# Reshaping a minibinder for a Rhodoferax SCP2 protein

The starting design is an 82-residue minibinder that lays two helices against an SCP2 sterol-binding domain-containing protein from Rhodoferax. Every structure and binding verdict here is computed, not measured.

Target: MLYDDLSALAQQLNDNRGARSLMEAFPKTIRIETDDGSALTLSFAGGRMAVAQGPGGEPDITVQTQPLAFARVVRGELDYSHLMAHGTLRVTKGKVSDMVLLNRILWITKRGAAA

Starting design: MKRREEEERERRRFIREEARALLEDIEDMLRAAGIEPTPENIRRQFEEIKPEYRFFFRIAAKPKGYGEDEYEEFLREFERLR

Here is the predicted structure of the unmutated complex.
């Protein structure tokens, strides 16, 4: 499920030295709202990523997406930009530069993992 | 008729806010890397991310009806700020 896939990503990023410096430059909270009305919170602080169930407090970035499609992005099976281009992922709060940094963070697992 | 003036104000606000946000993010990226955020280092950092930034700018701008003109204005505004 999406929560489990995001938790696995967080573990990979938190064990990756290259990702730490990038995450240090991105001290932000992201709310992921899914089509079934549920929400997850991604928190970046101190060069680490954490995942929590629920909407959390006031986020810096809000994303609306389809949970199955986004899970594939998290697993490295689809490009995040593909979902944005098709409208299956929408950023309802946030700046363009936030999208660049998030994309780089997501891309690190693809590049560093080789699998 | 006057909706065009409100749309133009919102358009200019979008451009200014995006340019300011990018500058702040680049400064944060440089500081996290231990690099002084001088005008030259900011320019160098932006050139590295520029193709990726342009790509996401187009995606974010499309639903608002913004295109290449707005991106060119964004570039001018970013140059003014740094």
């Amino acid at each position: 499920m999406l929560y489990d896939d995001l938790s696995a990503l967080a573990q990979q990023l938190n064990d990756n030295r290259g990702a730490r410096s990038l995450m240090e430059a991105f001290p932000k909270t992201i709310r992921i709202e899914t089509d079934d009305g549920s929400a997850l919170t991604l928190s970046f602080a101190g060069g680490r990523m954490a995942v929590a169930q629920g909407p959390g407090g006031e986020p810096d970035i809000t994303v609306q997406t389809q949970p199955l499609a986004f899970a594939r992005v998290v697993r490295g099976e689809l490009d995040y930009s593909h979902l944005m281009a098709h409208g299956t992922l929408r950023v309802t709060k946030g700046k363009v530069s936030d999208m660049v940094l998030l994309n780089r963070i997501l891309w690190i697992t693809k590049r560093g993992a080789a699998a | 008729m006057k909706r065009r003036e409100e749309e133009e104000r919102e358009r200019r606000r979008f451009i200014r806010e995006e340019a300011r946000a990018l500058l702040e993010d680049i400064e944060d990226m440089l500081r996290a890397a231990g690099i002084e955020p001088t005008p030259e280092n900011i320019r160098r950092q932006f050139e590295e991310i520029k193709p990726e930034y342009r790509f996401f700018f187009r995606i974010a701008a499309k639903p608002k009806g913004y295109g290449e003109d707005e991106y060119e204005e964004f570039l001018r505004e970013f140059e003014r700020l740094r």

On the binder's first helix, E17 pairs with target K95, and E18 hydrogen-bonds to the backbone of target V96. On the second, Y53 and F56 cover a largely hydrophobic surface around target V100, while E52 reaches target R104. Each design is built from and compared with the template, the best design so far.

## E52Q

What does E52Q do to predicted affinity? It lowers it sharply. E52 rests against target V100, hydrogen-bonds to target N103 and forms a salt bridge with target R104. With glutamine, no reliable pose emerges. The two side chains are similar in size, which points to the lost charge.

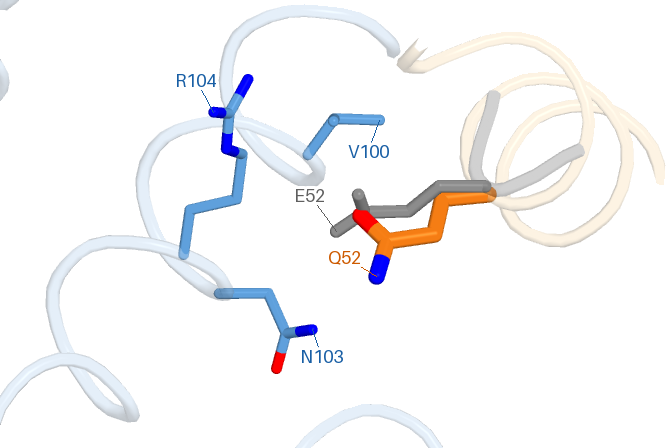
E52Q beside target V100, N103 and R104, with the old side chain gray, the new one orange and target residues blue. Here and below, any dashes link polar atoms that lie close in one sampled model; the text counts only contacts that most of the models share.

## K50L

Does K50L improve modelled binding, or is it a liability? It improves it and enters the template. Neither side chain at this second-helix position keeps contact with the target, though neighboring binder I49 shifts from target R104 to V100. That hydrophobic pairing may help, but no direct contact explains the gain.

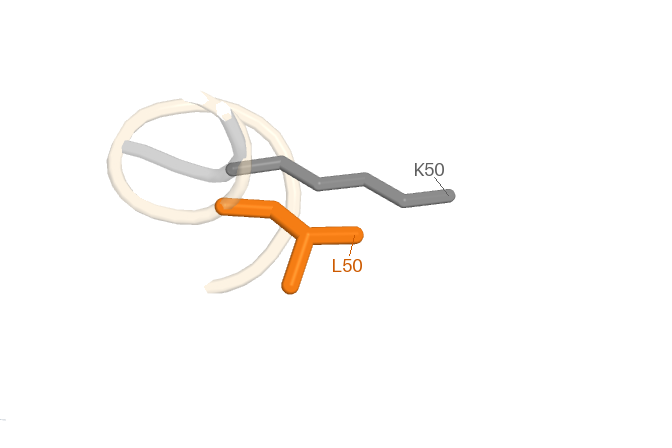
K50L, with no target residue near enough to draw.

## D28N/A33K

Is D28N/A33K a predicted upgrade over the template? Yes, and both first-helix replacements carry forward. Binder residue 28 lies against target A25 before and after, while residue 33 has no lasting partner. The contacts leave the gain unexplained, and neither replacement can be credited alone.

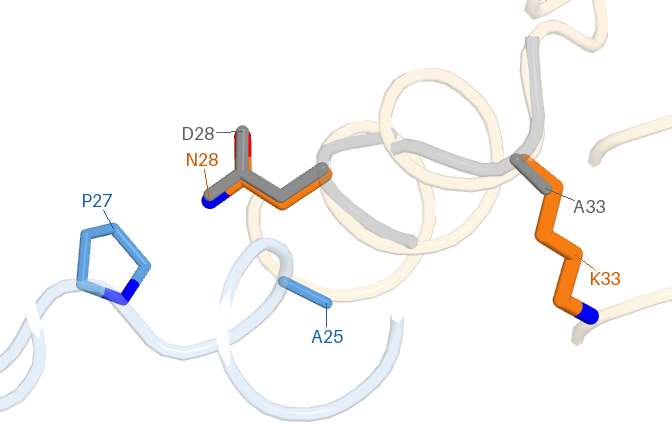
D28N/A33K with target A25 and P27.

## E18R/E48D

With E18R/E48D, is the binder expected to hold on more firmly? No, far less firmly. In the template, E18 nestles against target K95 and V96, and E48 pairs with target R104. The new design cannot be placed reliably. Arginine may be unable to replace E18's backbone hydrogen bond, and the shorter aspartate may reach its partner poorly.

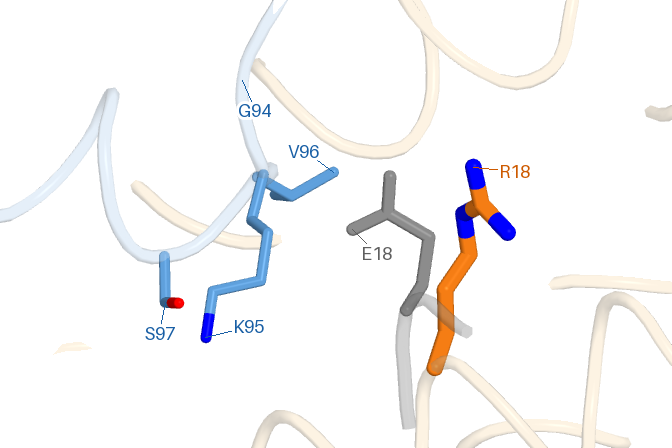
E18R beside target G94, K95, V96 and S97.

## E48Q/F56E

How does E48Q/F56E affect computed affinity? It falls steeply. F56 spans target Y80, S81, M84, M99, V100 and N103. Glutamate retains only Y80 and V100 of these, hydrogen-bonding to the former but bringing its charge near target D79. Q48 merely grazes target R104, without the salt bridge. Lost hydrophobic cover and poorer charge matching probably both count.

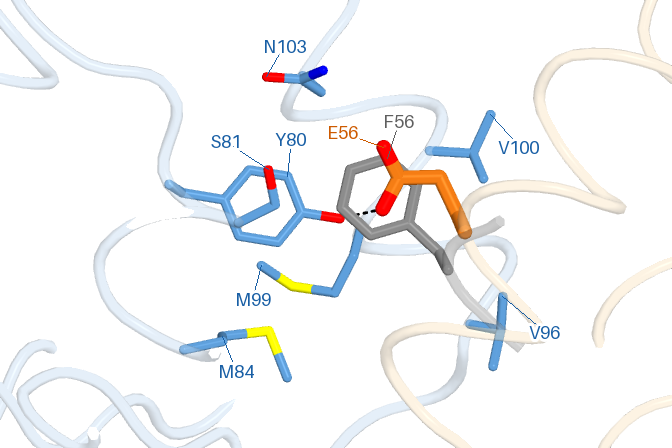
F56E among target residues including Y80, M84, M99 and V100.

## E17R/E52R

Is E17R/E52R a help to predicted binding, or a liability? It is a serious liability. Both charge reversals remove salt bridges, to target K95 and R104 respectively. R52 still hydrogen-bonds to target N103 and finds a new bridge to target D79, apparently too little compensation.

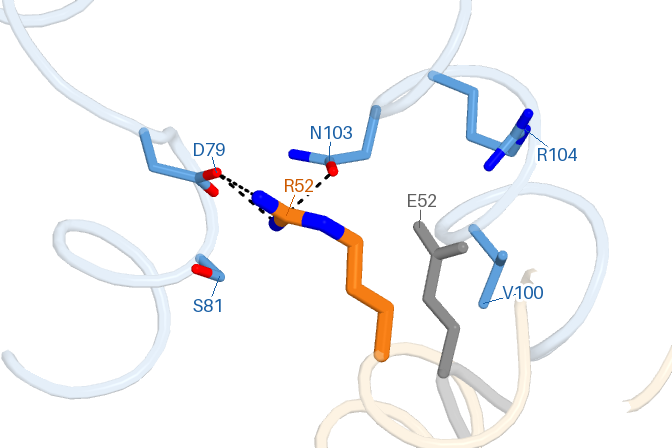
E52R with target D79, N103 and R104.

## E17F/F55R

Does E17F/F55R upgrade modelled binding? No, it is a large downgrade. The binder sits differently: position 17 trades its salt bridge with target K95 for contact with target R111, and position 55 moves from target S81 to A25. The original charge pair, the ring at 55 or both may help set the template's orientation.

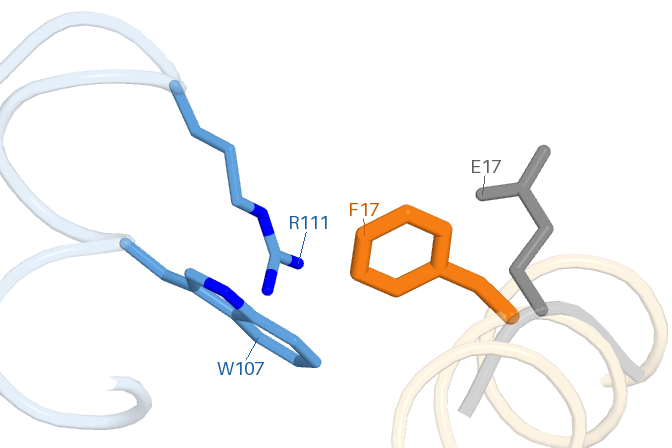
E17F near target W107 and R111, with the old binder laid onto the new pose.

## F55E/F56Y

Would F55E/F56Y tighten the predicted grip? No, it loosens it greatly. In an altered pose, E55 loses target S81, while Y56 leaves the hydrophobic patch for target L22 and R104, hydrogen-bonding to the latter. An added charge or hydroxyl may suit the original site poorly, but their effects cannot be separated.

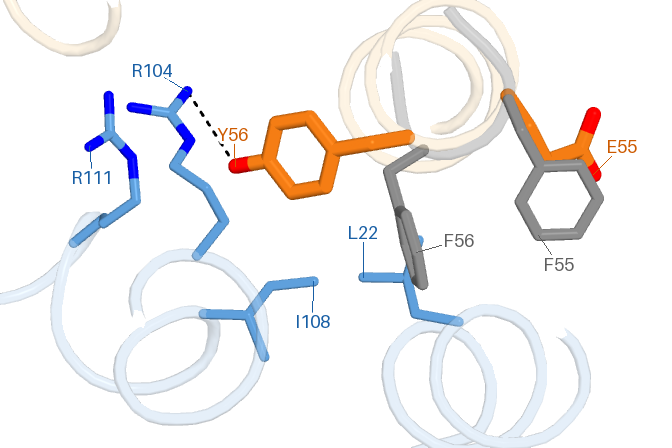
F55E/F56Y near target L22, R104, I108 and R111, with the old binder laid onto the new pose.

## I15L/Y53Q

What happens to expected affinity with I15L/Y53Q? It drops a long way. I15 has no regular target partner, whereas Y53 covers target V96, S97 and V100. The new design finds no convincing placement. Losing the broad ring is a plausible cause, though I15L could also disturb the binder itself.

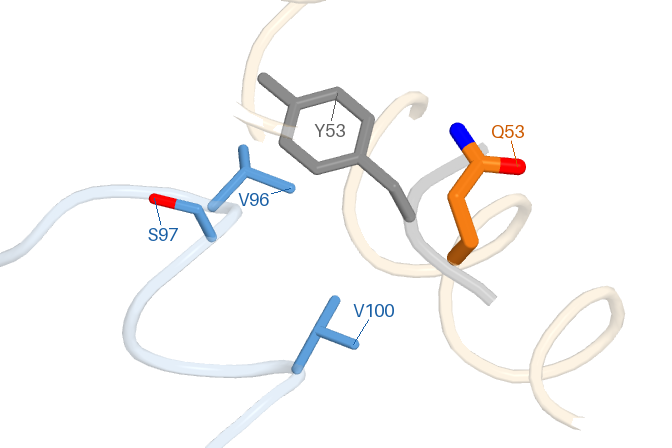
Y53Q beside target V96, S97 and V100.

## N28F/F56W

Does N28F/F56W aid computed binding or hinder it? It hinders it badly. W56 meets the same target residues as F56. F28 keeps target A25 and adds target P27, while binder A32 loses target S21. Extra bulk at 28 may displace the first helix, but these small contact changes hardly explain so large a loss.

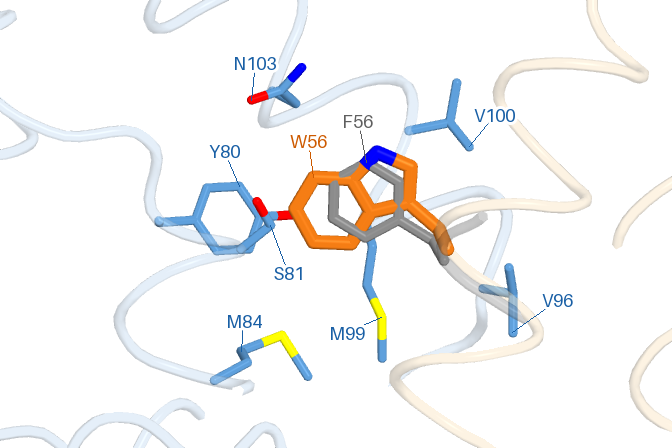
F56W amid target Y80, M84, M99 and V100.

## E18Y/N28Y

Is E18Y/N28Y a step up in predicted binding? No, it is a long step down. The template's E18 bonds to the backbone of target V96, and its N28 touches target A25. With both tyrosines, the pose becomes uncertain. Either ring may be too bulky, and Y18 also lacks the charge that complements target K95.

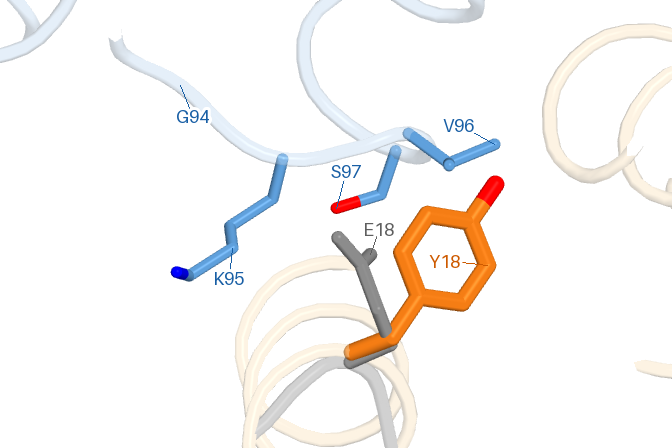
E18Y near target K95 and V96, with the variant laid onto the template's pose.

## E18H/L22A

Would a binder carrying E18H/L22A be expected to hold more tightly? No, much less tightly. L22 only brushes target S97, while E18 makes its backbone bond to target V96. No trustworthy pose remains. Histidine may be a poor substitute for the carboxylate, although shrinking L22 could also weaken the binder's own packing.

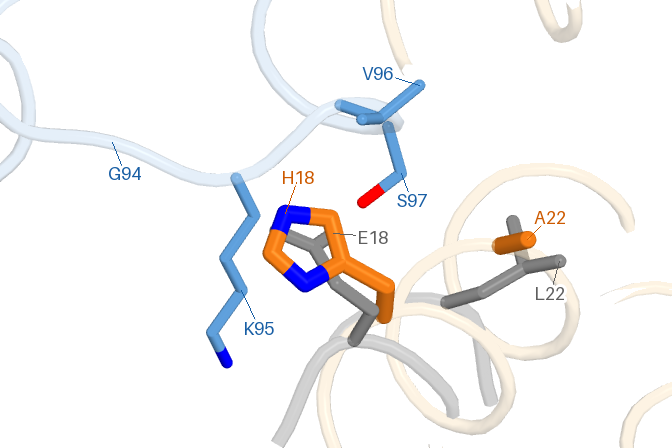
E18H/L22A beside target G94, K95, V96 and S97.

## E48L

What does E48L do to modelled affinity? It lowers it. Leucine gives up the salt bridge and just skims target R104, and binder A32 loses contact with target E24. This lone replacement suggests that the charge at 48 is useful, though the loss is milder than with E52Q.

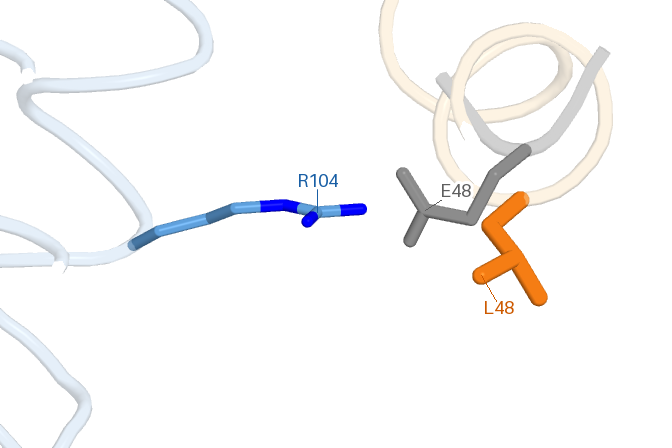
E48L beside target R104.

## D25S/F56W

Is D25S/F56W an asset or a liability for predicted binding? It is an asset, and both replacements join the template. S25 keeps the hydrogen bond to target S97. It gives up a salt bridge to target K28 and contact with target L101, but no longer puts a negative charge near target D98. W56 retains the partners of F56, while E52 loses its hydrogen bond to target N103 and settles against target R104.

Less repulsion or fuller hydrophobic cover could explain the gain. Because F56W also appears in the much poorer N28F/F56W, its own contribution remains unknown.

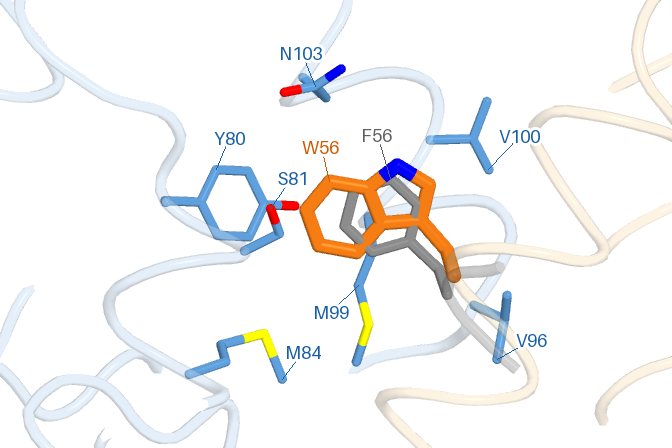
F56W with target Y80, M84, M99, V100 and N103.

## A32H/E52V

Is A32H/E52V an upgrade in computed binding? No, it is a downgrade. The binder repositions, taking residue 32 from target S21, E24 and A25 to target M84, R90 and V91, with a hydrogen bond to the last one's backbone. V52 meets target A25 and L101 instead of V100 and R104. Crowding at 32 or the missing salt bridge at 52 could drive the move.

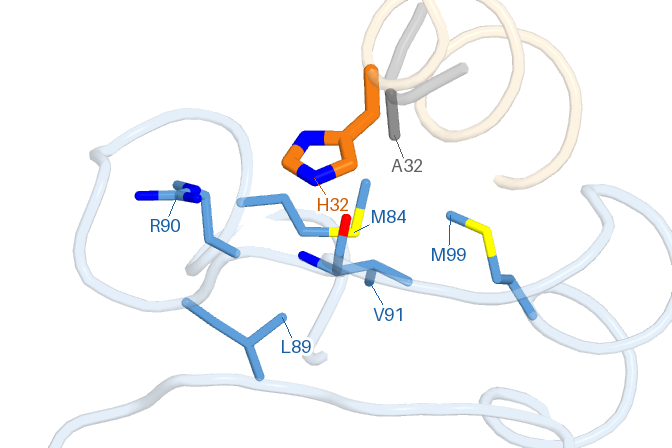
A32H near target M84, R90 and V91, with the old binder laid onto the new pose.

## E18L/F57V

With E18L/F57V, would the modelled hold be firmer? No, it is far weaker. E18 and F57 both touch target V96 in the template, and the new design has no dependable pose. Leucine's side chain cannot hydrogen-bond and valine has less reach than phenylalanine, so either may undermine that site.

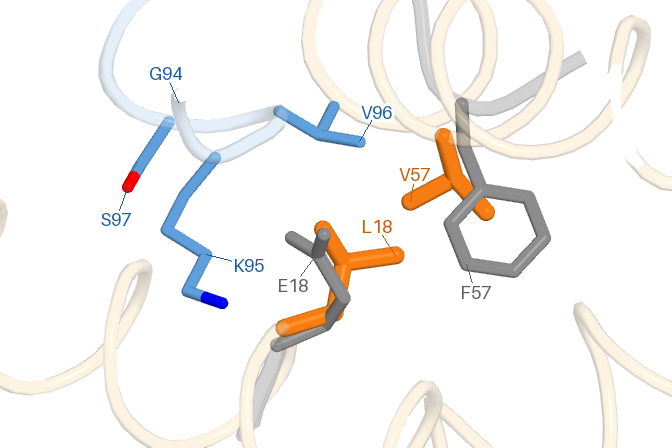
E18L/F57V near target K95 and V96, with the variant laid onto the template's pose.

## E17R/E18R

Where does E17R/E18R take predicted affinity? Sharply down. Both glutamates lie against target K95, and with arginines the binder's placement is unresolved. Repulsion from that lysine and loss of the backbone bond to target V96 are likely reasons.

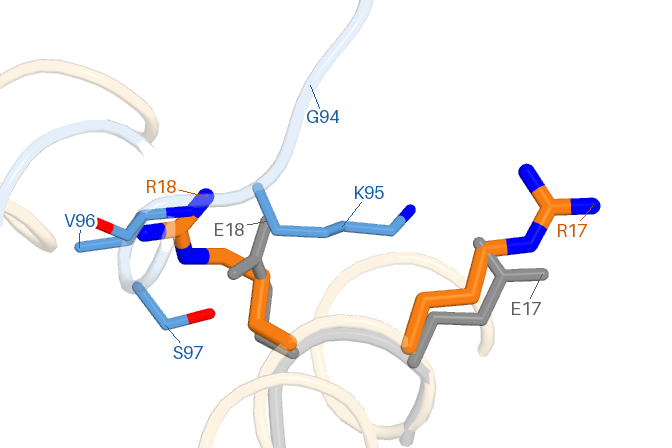
E17R/E18R near target K95 and V96, with the variant laid onto the template's pose.

## What this target wants from a binder

The best design carries D25S/D28N/A33K/K50L/F56W. It has a confidently modelled interface and is predicted to bind far better than the start.

Final design: MKRREEEERERRRFIREEARALLESIENMLRAKGIEPTPENIRRQFEEILPEYRFWFRIAAKPKGYGEDEYEEFLREFERLR

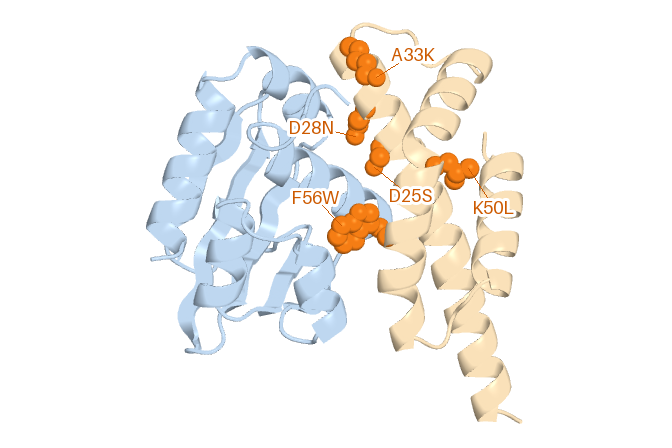
The final complex, with the target pale blue, the binder pale orange and side chains that differ from the start as orange spheres.

The predictions favor acidic side chains flanking a hydrophobic center. Binder E17 and E18 engage target K95 and the adjoining backbone, while E48 and E52 pair with target R104. Single replacements support the glutamates at 48 and 52. The evidence at 17 and 18 is consistent but comes only from paired changes.

Between these sites, the favored designs keep aromatic residues at binder 53, 55, 56 and 57, with phenylalanine or tryptophan at 56 covering target Y80, M84, M99 and V100. Along the first helix, the predictions favor modest side chains: serine at 25 to bond with target S97, and asparagine at 28 and alanine at 32 against target A25. Leucine at binder 50 appears to help indirectly.

The predictions argue against neutralizing or reversing those glutamates, making the aromatic center polar, or adding bulk at binder 28 and 32, although the last two cautions also rest on paired replacements.